# Shaping an antibody against the IGFBP domain of CCN3

A small, cysteine-rich domain poses an awkward chemical problem. Disulfides and prolines constrain its loops, and greasy side chains lie close to acidic ones. A binder must cover the nonpolar surface without stranding charges or backbone groups that would otherwise bond to water. The target here is such a domain, the IGFBP N-terminal domain of CCN family member 3 (CCN3) from Xenopus laevis, and the binder is an antibody Fv.

Target sequence: QKCPSQCDQCPEEPPSCAPSVLLILDGCGCCPVCARQEGESCSHLNPCQEDKGLYCEFNADPRMETGTCMAL

Starting design: VH: EVQLVESGAEVKKPGSSVKVSCKASGDTFSDYAYSWVRQAPGQGLEWMGGIIPIFGITNYAQKFQGRVTITADESTSTAYMELSSLRSEDTAVYYCARHPAAGKLISVRNYYLDVWGQGTTVTVSS VL: QSALTQPASVSGSLGQSVTISCTGSSSNISKYFADSWYQQHPGKAPNLMIYDTNRASGVSNRFSGSKSGNTASLTISGLQAEDEADYYCSSYVFGSRYVFGGGTKLTVL

This is the structural model for those sequences.
């Protein structure tokens, strides 16, 4: 578990997301992030935009902290 | 049906503490976050703080930092708010309310409190 | 100072329309406009009416939300006596915090 005990480390401003990219809460529900798009790196804290049918693929290695957003 | 049921009214003396409970039912407790909002007589709504139970993350409004403690007990689906060092201006109705949190895709433009408790009246008098 | 500014009161006649405004401040915590509106009758808990211009389940289509620039608006058409209540806008604030506007008392004439 990598979530903080309080959400006090967020940037002072939200990131600028491209048009069509959803501004969402990170995997801890703390800080705003741009949802990751197909082919981009993803993680628990930087989830893929699931309403576009994307999921975070970790190459079947449980030691990896990051994956790649893949289409179903 | 989704419900948030709060504990009963309290009468407190200045300098003491109060702990209000908020029992959730109807949905999986850990799918949601819970906030505490108070309203002094004749005044507006004031957000105090909240908790994301699955991670134990708490956030407090600056005004209440150091006096408020928010906790949750997942086994009983209950959130708690404790306010210490009570003063007469803490006389208010204390509401719990919920919003989606961890495990759900939440646009920050859709961040809202969809279910509210009935409110707990806390009276602080000398 | 509140991050969300609402008029203290508004009034309208039965059957007319009224619009309540909610304006974010110039600070960073107000970059996310009011995403939701709550109605509160005296002695009752608030009820969610609007979230990001969508009506909450069971809310009359007489209630609508809109946004322009830094201002969200709640419009109530066909005013009825039971619409007389306090109305609050609200928004997300960084760090999973939340803020309310000061509230608007609607009087139905």
């Amino acid at each position: 578990q990598k979530c903080p005990s309080q959400c006090d480390q967020c940037p002072e401003e939200p990131p600028s997301c491209a048009p069509s990219v959803l501004l969402i809460l990170d995997g801890c529900g703390c800080c705003p992030v741009c949802a990751r798009q197909e082919g981009e790196s993803c993680s628990h804290l930087n989830p893929c935009q699931e309403d576009k049918g994307l999921y975070c693929e970790f190459n079947a290695d449980p030691r990896m902290e990051t994956g790649t957003c893949m289409a179903l | 049906e989704v419900q948030l049921v709060e504990s009963g009214a309290e009468v407190k003396k200045p300098g003491s503490s109060v702990k209000v409970s908020c029992k959730a039912s109807g949905d999986t407790f850990s799918d949601y976050a819970y906030s505490w909002v108070r309203q002094a007589p004749g005044q507006g709504l004031e957000w105090m703080g909240g908790i994301i139970p699955i991670f134990g993350i708490t956030n407090y409004a600056q005004k209440f930092q150091g006096r408020v403690t928010i906790t949750a007990d997942e086994s009983t689906s209950t959130a708690y708010m404790e306010l210490s060092s009570l003063r007469s201006e803490d006389t208010a109705v204390y509401y719990c309310a919920r919003h989606p949190a961890a495990g759900k895709l939440i646009s920050v433009r859709n961040y809202y409190l969809d279910v509210w408790g009935q409110g707990t009246t806390v009276t602080v008098s000398s | 100072q509140s991050a969300l500014t609402q008029p203290a009161s508004v009034s309208g006649s039965l059957g007319q329309s009224v619009t309540i405004s909610c304006t974010g401040s110039s600070s960073n915590i107000s970059k996310y406009f009011a995403d939701s509106w709550y109605q509160q009758h005296p002695g009752k808990a608030p009820n969610l009416m609007i979230y990001d211009t969508n009506r909450a389940s069971g809310v009359s289509n007489r209630f609508s939300g809109s946004k322009s620039g830094n201002t969200a608006s709640l419009t109530i058409s066909g005013l009825q006596a039971e619409d007389e209540a306090d109305y609050y806008c609200s928004s997300y604030v960084f760090g999973s915090r939340y803020v309310f506007g000061g509230g608007t008392k609607l009087t139905v004439l």

All structures and outcomes below come from computational prediction, and none has been measured in the laboratory. Residues are numbered sequentially along each chain, not by an antibody convention. Each design is built from, and compared with, the best one so far, called the working design. At the outset this is the starting Fv, which cannot be placed on the target with confidence.

## Design 1: heavy-chain F55->Y

Heavy-chain F55->Y, in CDR-H2, is predicted to be probably harmful. It adds a hydroxyl to an aromatic ring, but neither version has a reliable pose, so contacts offer no explanation. The starting Fv remains the working design.

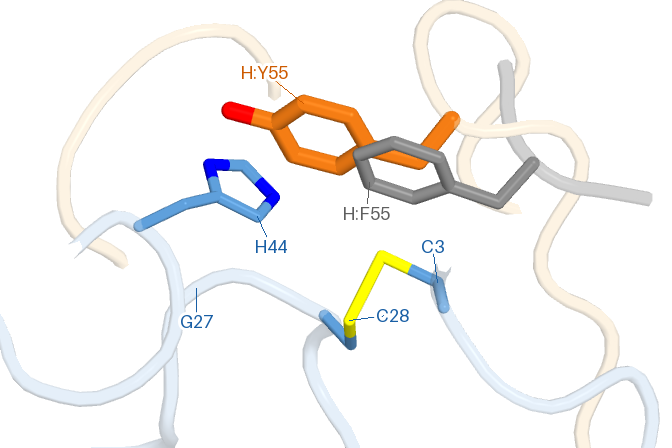
Heavy-chain F55->Y is shown with the old side chain gray, the new one orange, and target C3, G27, C28 and H44 blue. In every panel, a dashed line is a polar contact in that particular model; the text follows the consensus of the predictions, so the two can differ.

## Design 2: heavy-chain A102->P

In CDR-H3, heavy-chain A102->P is also predicted to be harmful, with some doubt. Proline restricts the backbone and removes an amide hydrogen, but with the complex still uncertain, the cause is unknown. Alanine stays.

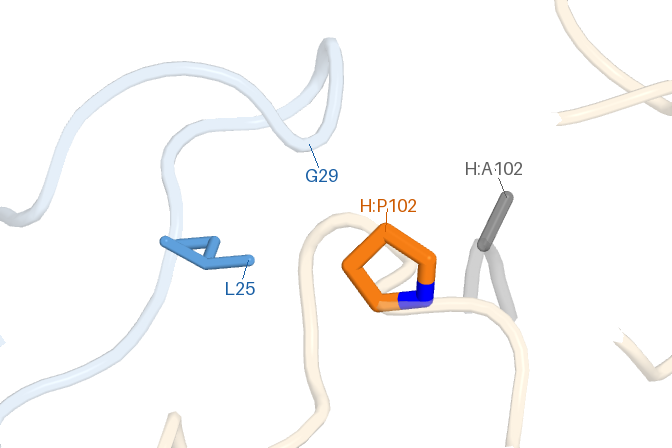
Heavy-chain A102->P appears near target L25 and G29, with the old binder laid onto the new pose.

## Design 3: light-chain F94->S

Light-chain F94->S, in CDR-L3, is predicted to be helpful. The Fv now takes a credible position on the target, with the serine just grazing target C10 and P11. Since serine contributes so little contact, the benefit plausibly comes from removing a ring that obstructed the loop's approach. This becomes the working design.

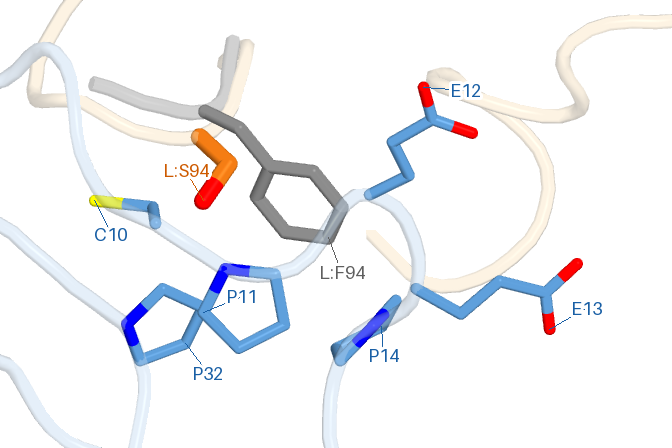
Light-chain F94->S is drawn with target C10 through P14 and P32.

## Design 4: heavy-chain F55->Y and light-chain Y98->W

Together, heavy-chain F55->Y and light-chain Y98->W are predicted to be harmless, with no clear gain. The phenylalanine lies against target G27, C28 and G29, whereas its replacement covers C3 and C28 and hydrogen-bonds to the G27 backbone. Light-chain position 98, in CDR-L3, has no persistent contact either way.

Elsewhere, contacts form with target E12, P47 and E50, but heavy-chain I106 loses its packing and backbone bond with target L25, and light-chain Y32 leaves target P14. Gains and losses appear to cancel, and neither mutation is kept.

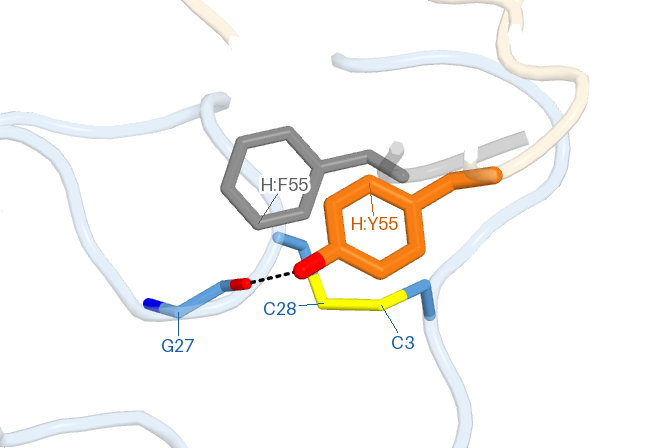
Heavy-chain F55->Y is shown with target C3, G27 and C28, the old binder overlaid on the new pose.

## Design 5: light-chain Y32->F and R97->W

Pairing light-chain Y32->F in CDR-L1 with R97->W in CDR-L3 is predicted to be harmful. Beforehand, the tyrosine rests on target P14, while the arginine hydrogen-bonds to the target C7 backbone and forms a salt bridge with D8. Afterward, the pose is unreliable. Losing a positive charge beside an acid is a reasonable suspect, but the mutations are not tested separately. Both are dropped.

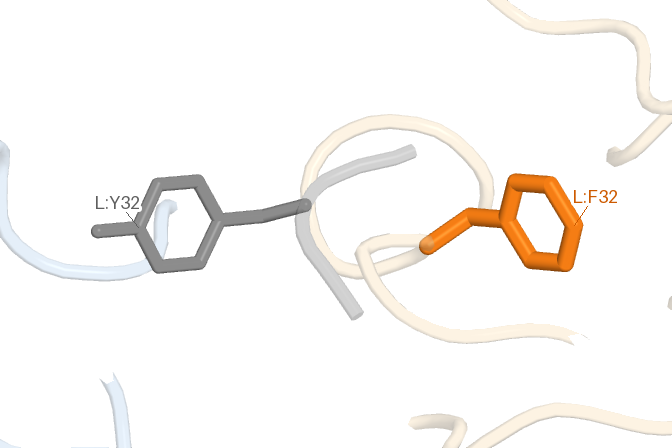
Light-chain Y32->F is shown with the old binder laid onto the new pose and no target residue near enough to draw.

## Design 6: light-chain S96->G

Light-chain S96->G, in CDR-L3, is predicted to be harmful. Serine hydrogen-bonds to the backbone of target G29, and with glycine the Fv loses its defined placement. The missing hydroxyl or the added flexibility may be more than this version of the interface can tolerate. The working design is unchanged.

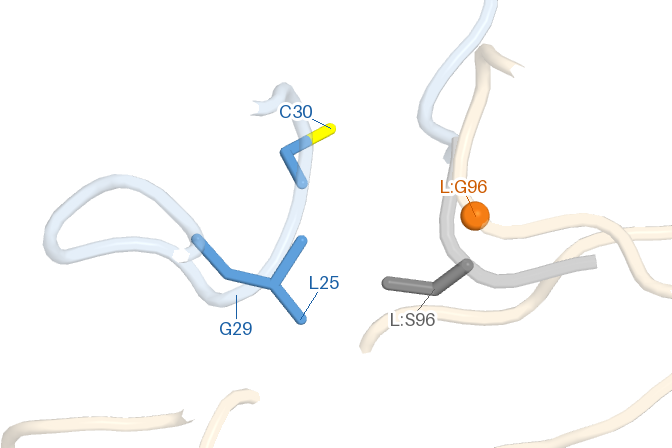
Light-chain S96->G appears beside target L25, G29 and C30.

## Design 7: heavy-chain L105->P and light-chain S96->G

The combination of heavy-chain L105->P and light-chain S96->G is predicted to be helpful. In CDR-H3, leucine contacts target I24 and D51, while proline sits against P47 and E50. The light-chain glycine gives up serine's bond to target G29 and only brushes C7 and C30. Heavy-chain S107 gains contact with target L22, and heavy-chain F55 leaves target G27.

Because the glycine alone is unfavorable, adding proline is what reverses the outcome, perhaps by holding CDR-H3 in a suitable shape. Proline is not tested alone, so whether it needs the glycine is unknown. Both mutations enter the working design.

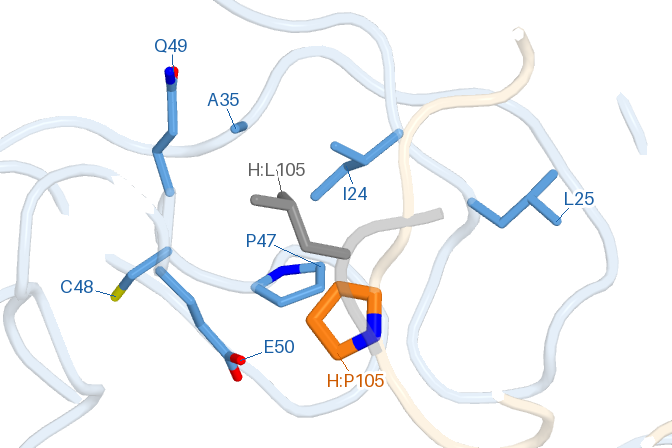
Heavy-chain L105->P is shown among target I24, L25, A35 and P47 through E50.

## Design 8: heavy-chain F55->Y

On this new background, heavy-chain F55->Y is predicted to be harmless. Either ring lies against target C3 and C28. Tyrosine adds a hydrogen bond to the target G27 backbone, and light-chain N28 gains one to the target E12 backbone. Such bonds may merely replace bonds to water, which would explain the lack of gain. Phenylalanine is retained.

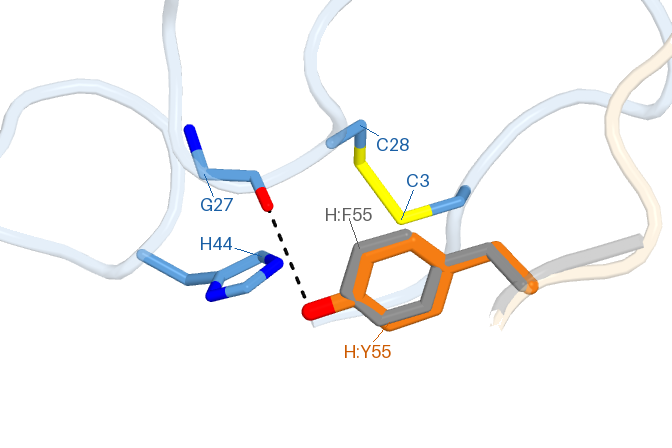
Heavy-chain F55->Y is drawn beside target C3, G27, C28 and H44.

## Design 9: light-chain K31->H

The CDR-L1 mutation light-chain K31->H is predicted to be harmless. Lysine skims target E13 and P14, and histidine makes no lasting contact. Neighboring light-chain residues pick up target E13, P14 and L23, while CDR-H3 loses packing on target L22 and I24. Contact seems to be redistributed without benefit, and the mutation is not kept.

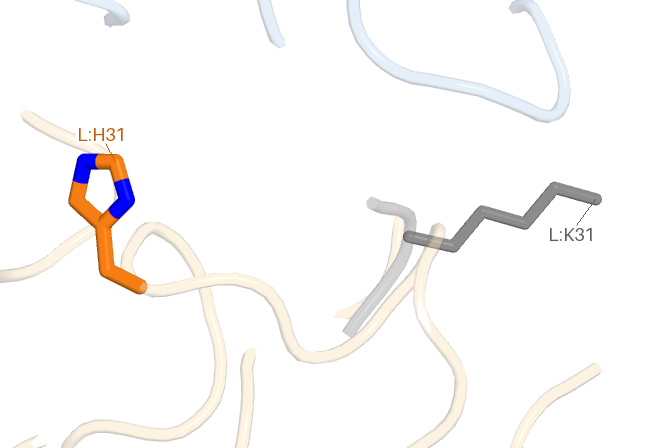
Light-chain K31->H is shown with the old binder overlaid on the new pose and no target residue within drawing range.

## Design 10: heavy-chain I57->M

Heavy-chain I57->M, in CDR-H2, is predicted to be harmful. Isoleucine fits against target C3, Q6, C28 and C30. Methionine trades C3 for S5 and C7, and other contacts appear with target E13, G27 and H44. Broader contact is therefore no guarantee of improvement. A compact, branched side chain may suit this cysteine cluster better than a flexible one that must be immobilized. Isoleucine stays.

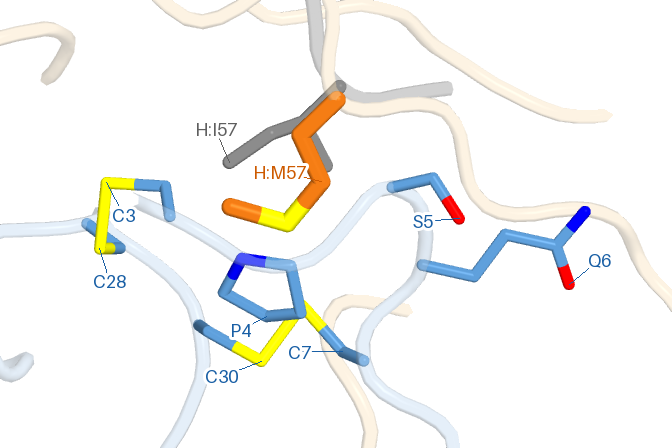
Heavy-chain I57->M appears with target C3 through C7, C28 and C30.

## Design 11: heavy-chain G103->E and P105->I

Heavy-chain G103->E with P105->I, both in CDR-H3, is predicted to be severely harmful. Glycine lightly touches target G27 and proline rests on target P47 and E50, but the mutant has no dependable pose. Glutamate brings bulk and negative charge toward an acidic target, and isoleucine removes proline's constraint. Either could be responsible, and neither is kept.

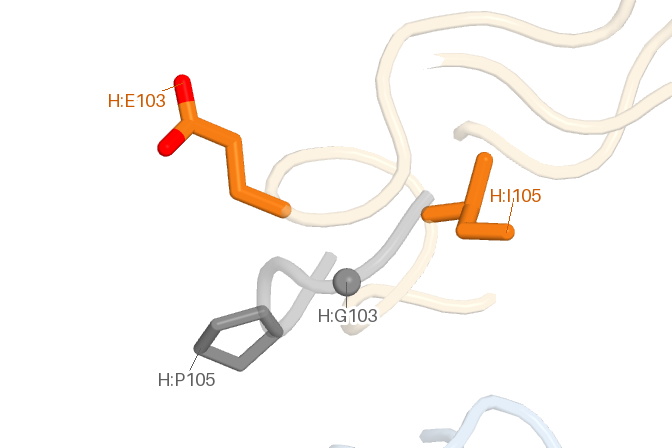
Heavy-chain G103->E and P105->I are shown with the old binder laid onto the new pose and no target residue close enough to draw.

## Design 12: light-chain K31->S

Light-chain K31->S is predicted to be harmless. Serine settles against target P14, which lysine only skims. Contacts appear elsewhere with target Q1 and E12, while heavy-chain S107 leaves target L22. Lysine, histidine and serine all fare similarly, suggesting that this position contributes little. The working design keeps lysine.

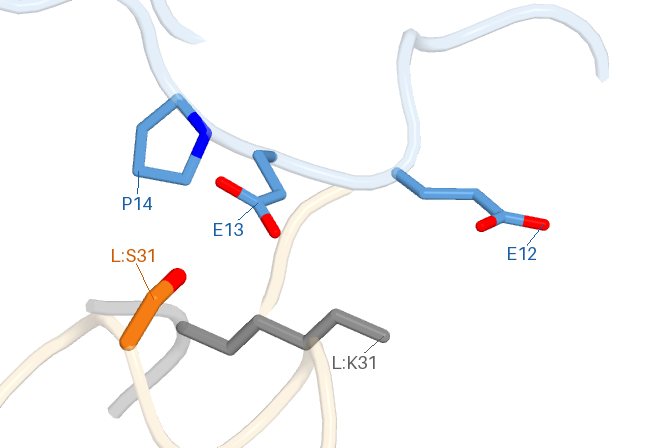
Light-chain K31->S is drawn with target E12, E13 and P14.

## Design 13: heavy-chain N59->Y and light-chain Y92->I

A strongly harmful effect is predicted for heavy-chain N59->Y with light-chain Y92->I. The CDR-H2 asparagine touches target C7 and hydrogen-bonds to its backbone. The CDR-L3 tyrosine lies on target L25 and bonds to the C30 backbone. With both replaced, the Fv cannot be placed reliably. Each original side chain combines packing with a polar bond, so either loss could matter. The pair is discarded.

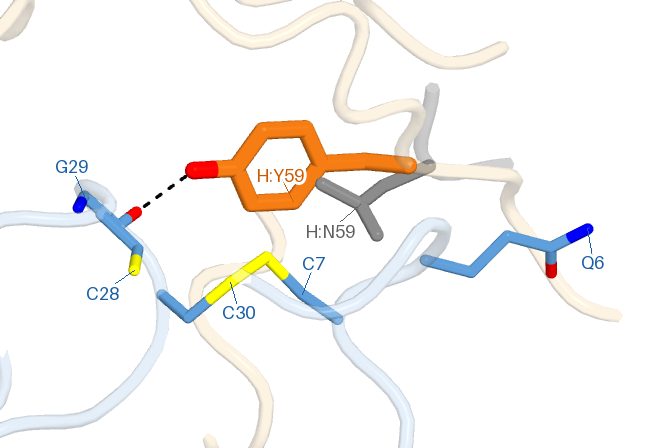
Heavy-chain N59->Y appears near target Q6, C7, C28, G29 and C30.

## Design 14: heavy-chain Y111->N

In CDR-H3, heavy-chain Y111->N is predicted to be harmless. Both side chains reach target L25, so the ring seems dispensable. Light-chain Y32 gains contacts along target P11 to E13, while heavy-chain P105 and V108 lose target E50 and I24, respectively. With no net advantage, tyrosine stays.

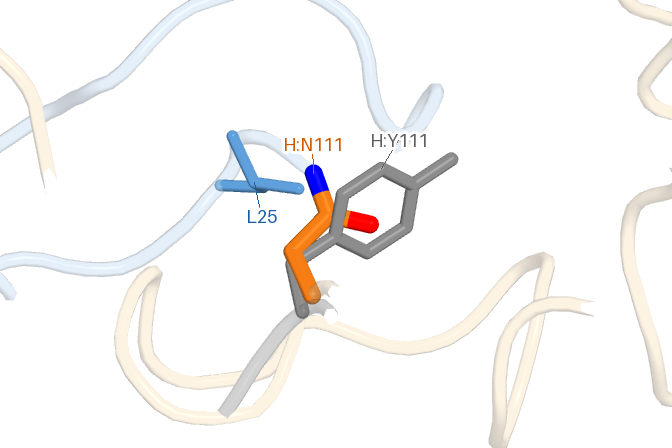
Heavy-chain Y111->N is shown beside target L25.

## Design 15: heavy-chain T58->Q and I106->N

Heavy-chain T58->Q and I106->N together are predicted to be very harmful. The CDR-H2 threonine pairs backbone to backbone with target S5. The CDR-H3 isoleucine does likewise with target L25 and also packs against it. The mutant has no trustworthy pose.

Side chains can influence backbone bonds: both originals are beta-branched, which favors an extended chain suited to pairing. Losing that preference, or the nonpolar contact, may explain the result, though neither mutation can be singled out. Both are rejected.

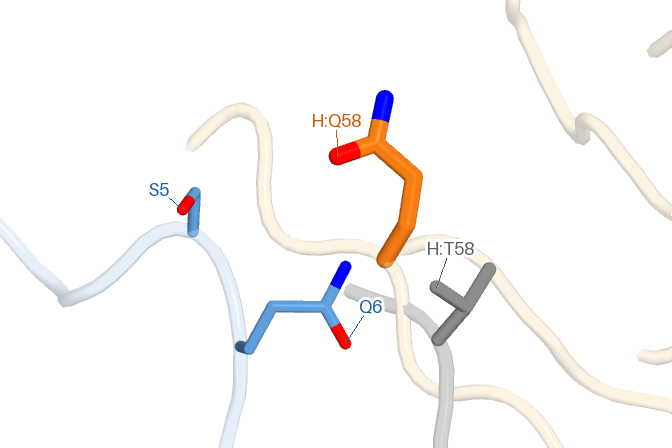
Heavy-chain T58->Q is drawn with target S5 and Q6.

## Design 16: light-chain T53->S

Light-chain T53->S, in CDR-L2, is predicted to be harmless. Neither residue consistently reaches the target, which fits the small effect of removing a methyl group. Some heavy-chain packing on target I24, C28 and E50 disappears without evident cost. The working design stands.

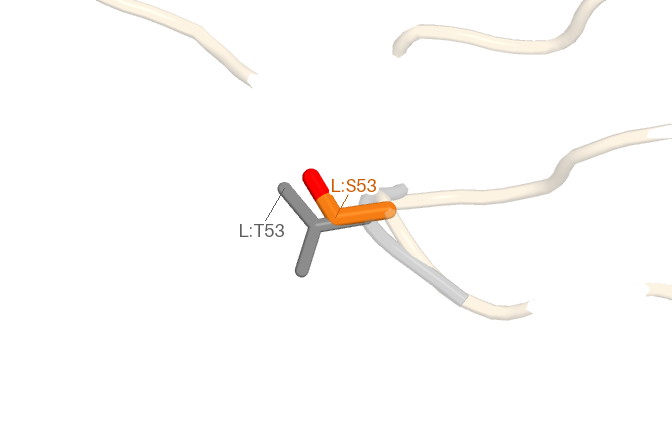
Light-chain T53->S is shown with no target residue near enough to draw.

## Design 17: heavy-chain N110->E

Heavy-chain N110->E, in CDR-H3, is predicted to be slightly helpful. Neither side chain holds a contact with the target, but light-chain F33 now packs against target P14 and L23. The effect may be indirect, through a shift in neighboring loops, although the contacts do not show how. Glutamate joins the working design.

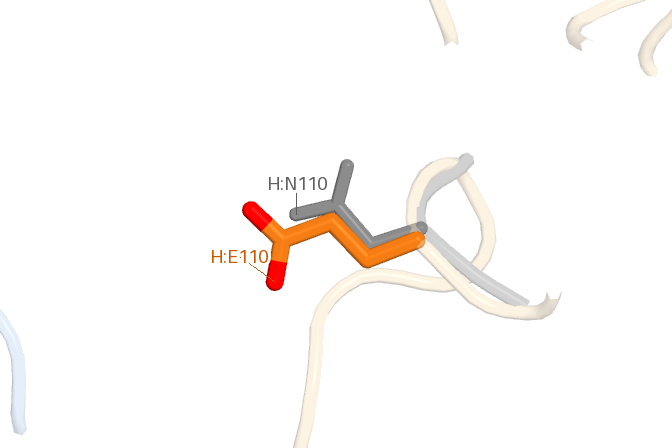
Heavy-chain N110->E appears with no target residue within drawing range.

## Design 18: heavy-chain I52->Y

The CDR-H2 mutation heavy-chain I52->Y is predicted to be severely harmful. Isoleucine rests on target G29, and tyrosine keeps that contact while adding a hydrogen bond to its backbone. CDR-L1 also gains contacts with target P11, E12 and P14. However, heavy-chain I57 loses target Q6 and C30, and heavy-chain P105 loses target E50. The larger ring may act as a wedge, disturbing packing that is worth more than the new bonds. Isoleucine is retained.

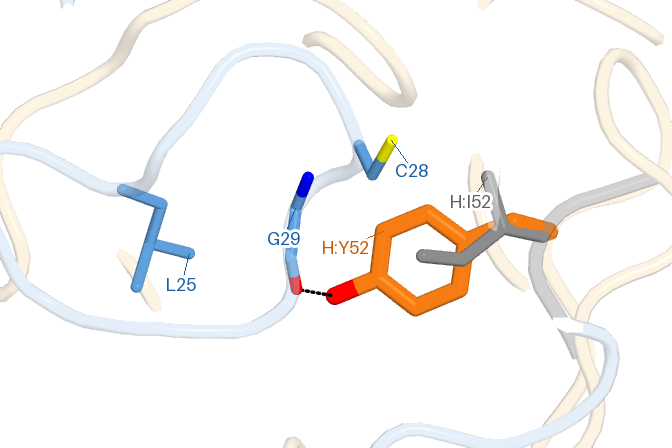
Heavy-chain I52->Y is shown with target L25, C28 and G29.

## Design 19: heavy-chain S107->Y

Heavy-chain S107->Y, in CDR-H3, is predicted to be harmful. Serine touches target L22, while tyrosine also reaches I24 and D51 and bonds to the D51 backbone. Heavy-chain F55 and R109 gain contacts too. Yet heavy-chain V108 loses target P32, and light-chain F33 loses target P14 and L23. Accommodating the ring plausibly pulls the binder off this nonpolar patch. Serine stays.

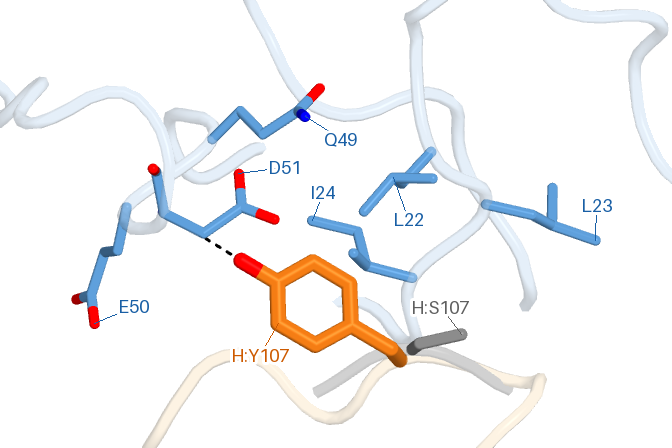
Heavy-chain S107->Y is drawn among target L22 through I24 and Q49 through D51.

## The resulting Fv

Design 17 is the best overall, carrying heavy-chain L105->P and N110->E with light-chain F94->S and S96->G. Its predicted binding is far better than that of the starting Fv, and its modelled interface is moderately confident.

Final design: VH: EVQLVESGAEVKKPGSSVKVSCKASGDTFSDYAYSWVRQAPGQGLEWMGGIIPIFGITNYAQKFQGRVTITADESTSTAYMELSSLRSEDTAVYYCARHPAAGKPISVREYYLDVWGQGTTVTVSS VL: QSALTQPASVSGSLGQSVTISCTGSSSNISKYFADSWYQQHPGKAPNLMIYDTNRASGVSNRFSGSKSGNTASLTISGLQAEDEADYYCSSYVSGGRYVFGGGTKLTVL

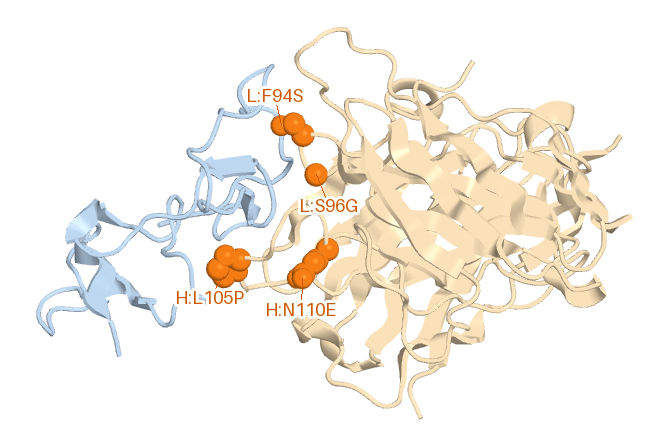
The whole final complex shows the target in pale blue, the binder in pale orange, and side chains that differ from the start as orange spheres.

## What this target wants from a binder

The predictions favor backbone pairing supported by close nonpolar packing. Along the target strand, heavy-chain I106 and V108 bond backbone to backbone with target L25 and L23, respectively, and together these branched residues cover target L23, I24, L25 and P32. Light-chain F33 extends the patch to target P14, while light-chain Y92 lies on target L25 and bonds to the C30 backbone.

At the cysteine-rich loops, the favored residues are isoleucine at heavy-chain 52 and 57 and an aromatic ring at heavy-chain 55. Heavy-chain T58 and N59 hydrogen-bond to the target backbone at S5 and C7. Small residues suit the tip of CDR-L3, where light-chain S94 meets target P32 and light-chain G95 and G96 pair with the target C30 backbone. The glycine at light-chain 96 is favored only alongside proline at heavy-chain 105, which rests on target P47 and E50.

The predictions argue against large rings at heavy-chain 52 and 107 or light-chain 94, and against methionine at heavy-chain 57. Paired replacements of residues that bond to the target backbone also fare badly. The mutations tried at light-chain 31 and 53 and heavy-chain 111 change little, while glutamate at heavy-chain 110 offers a slight, apparently indirect gain. Overall, preserving the fit against the target's strand and cysteine cluster is favored over reaching for extra hydrogen bonds.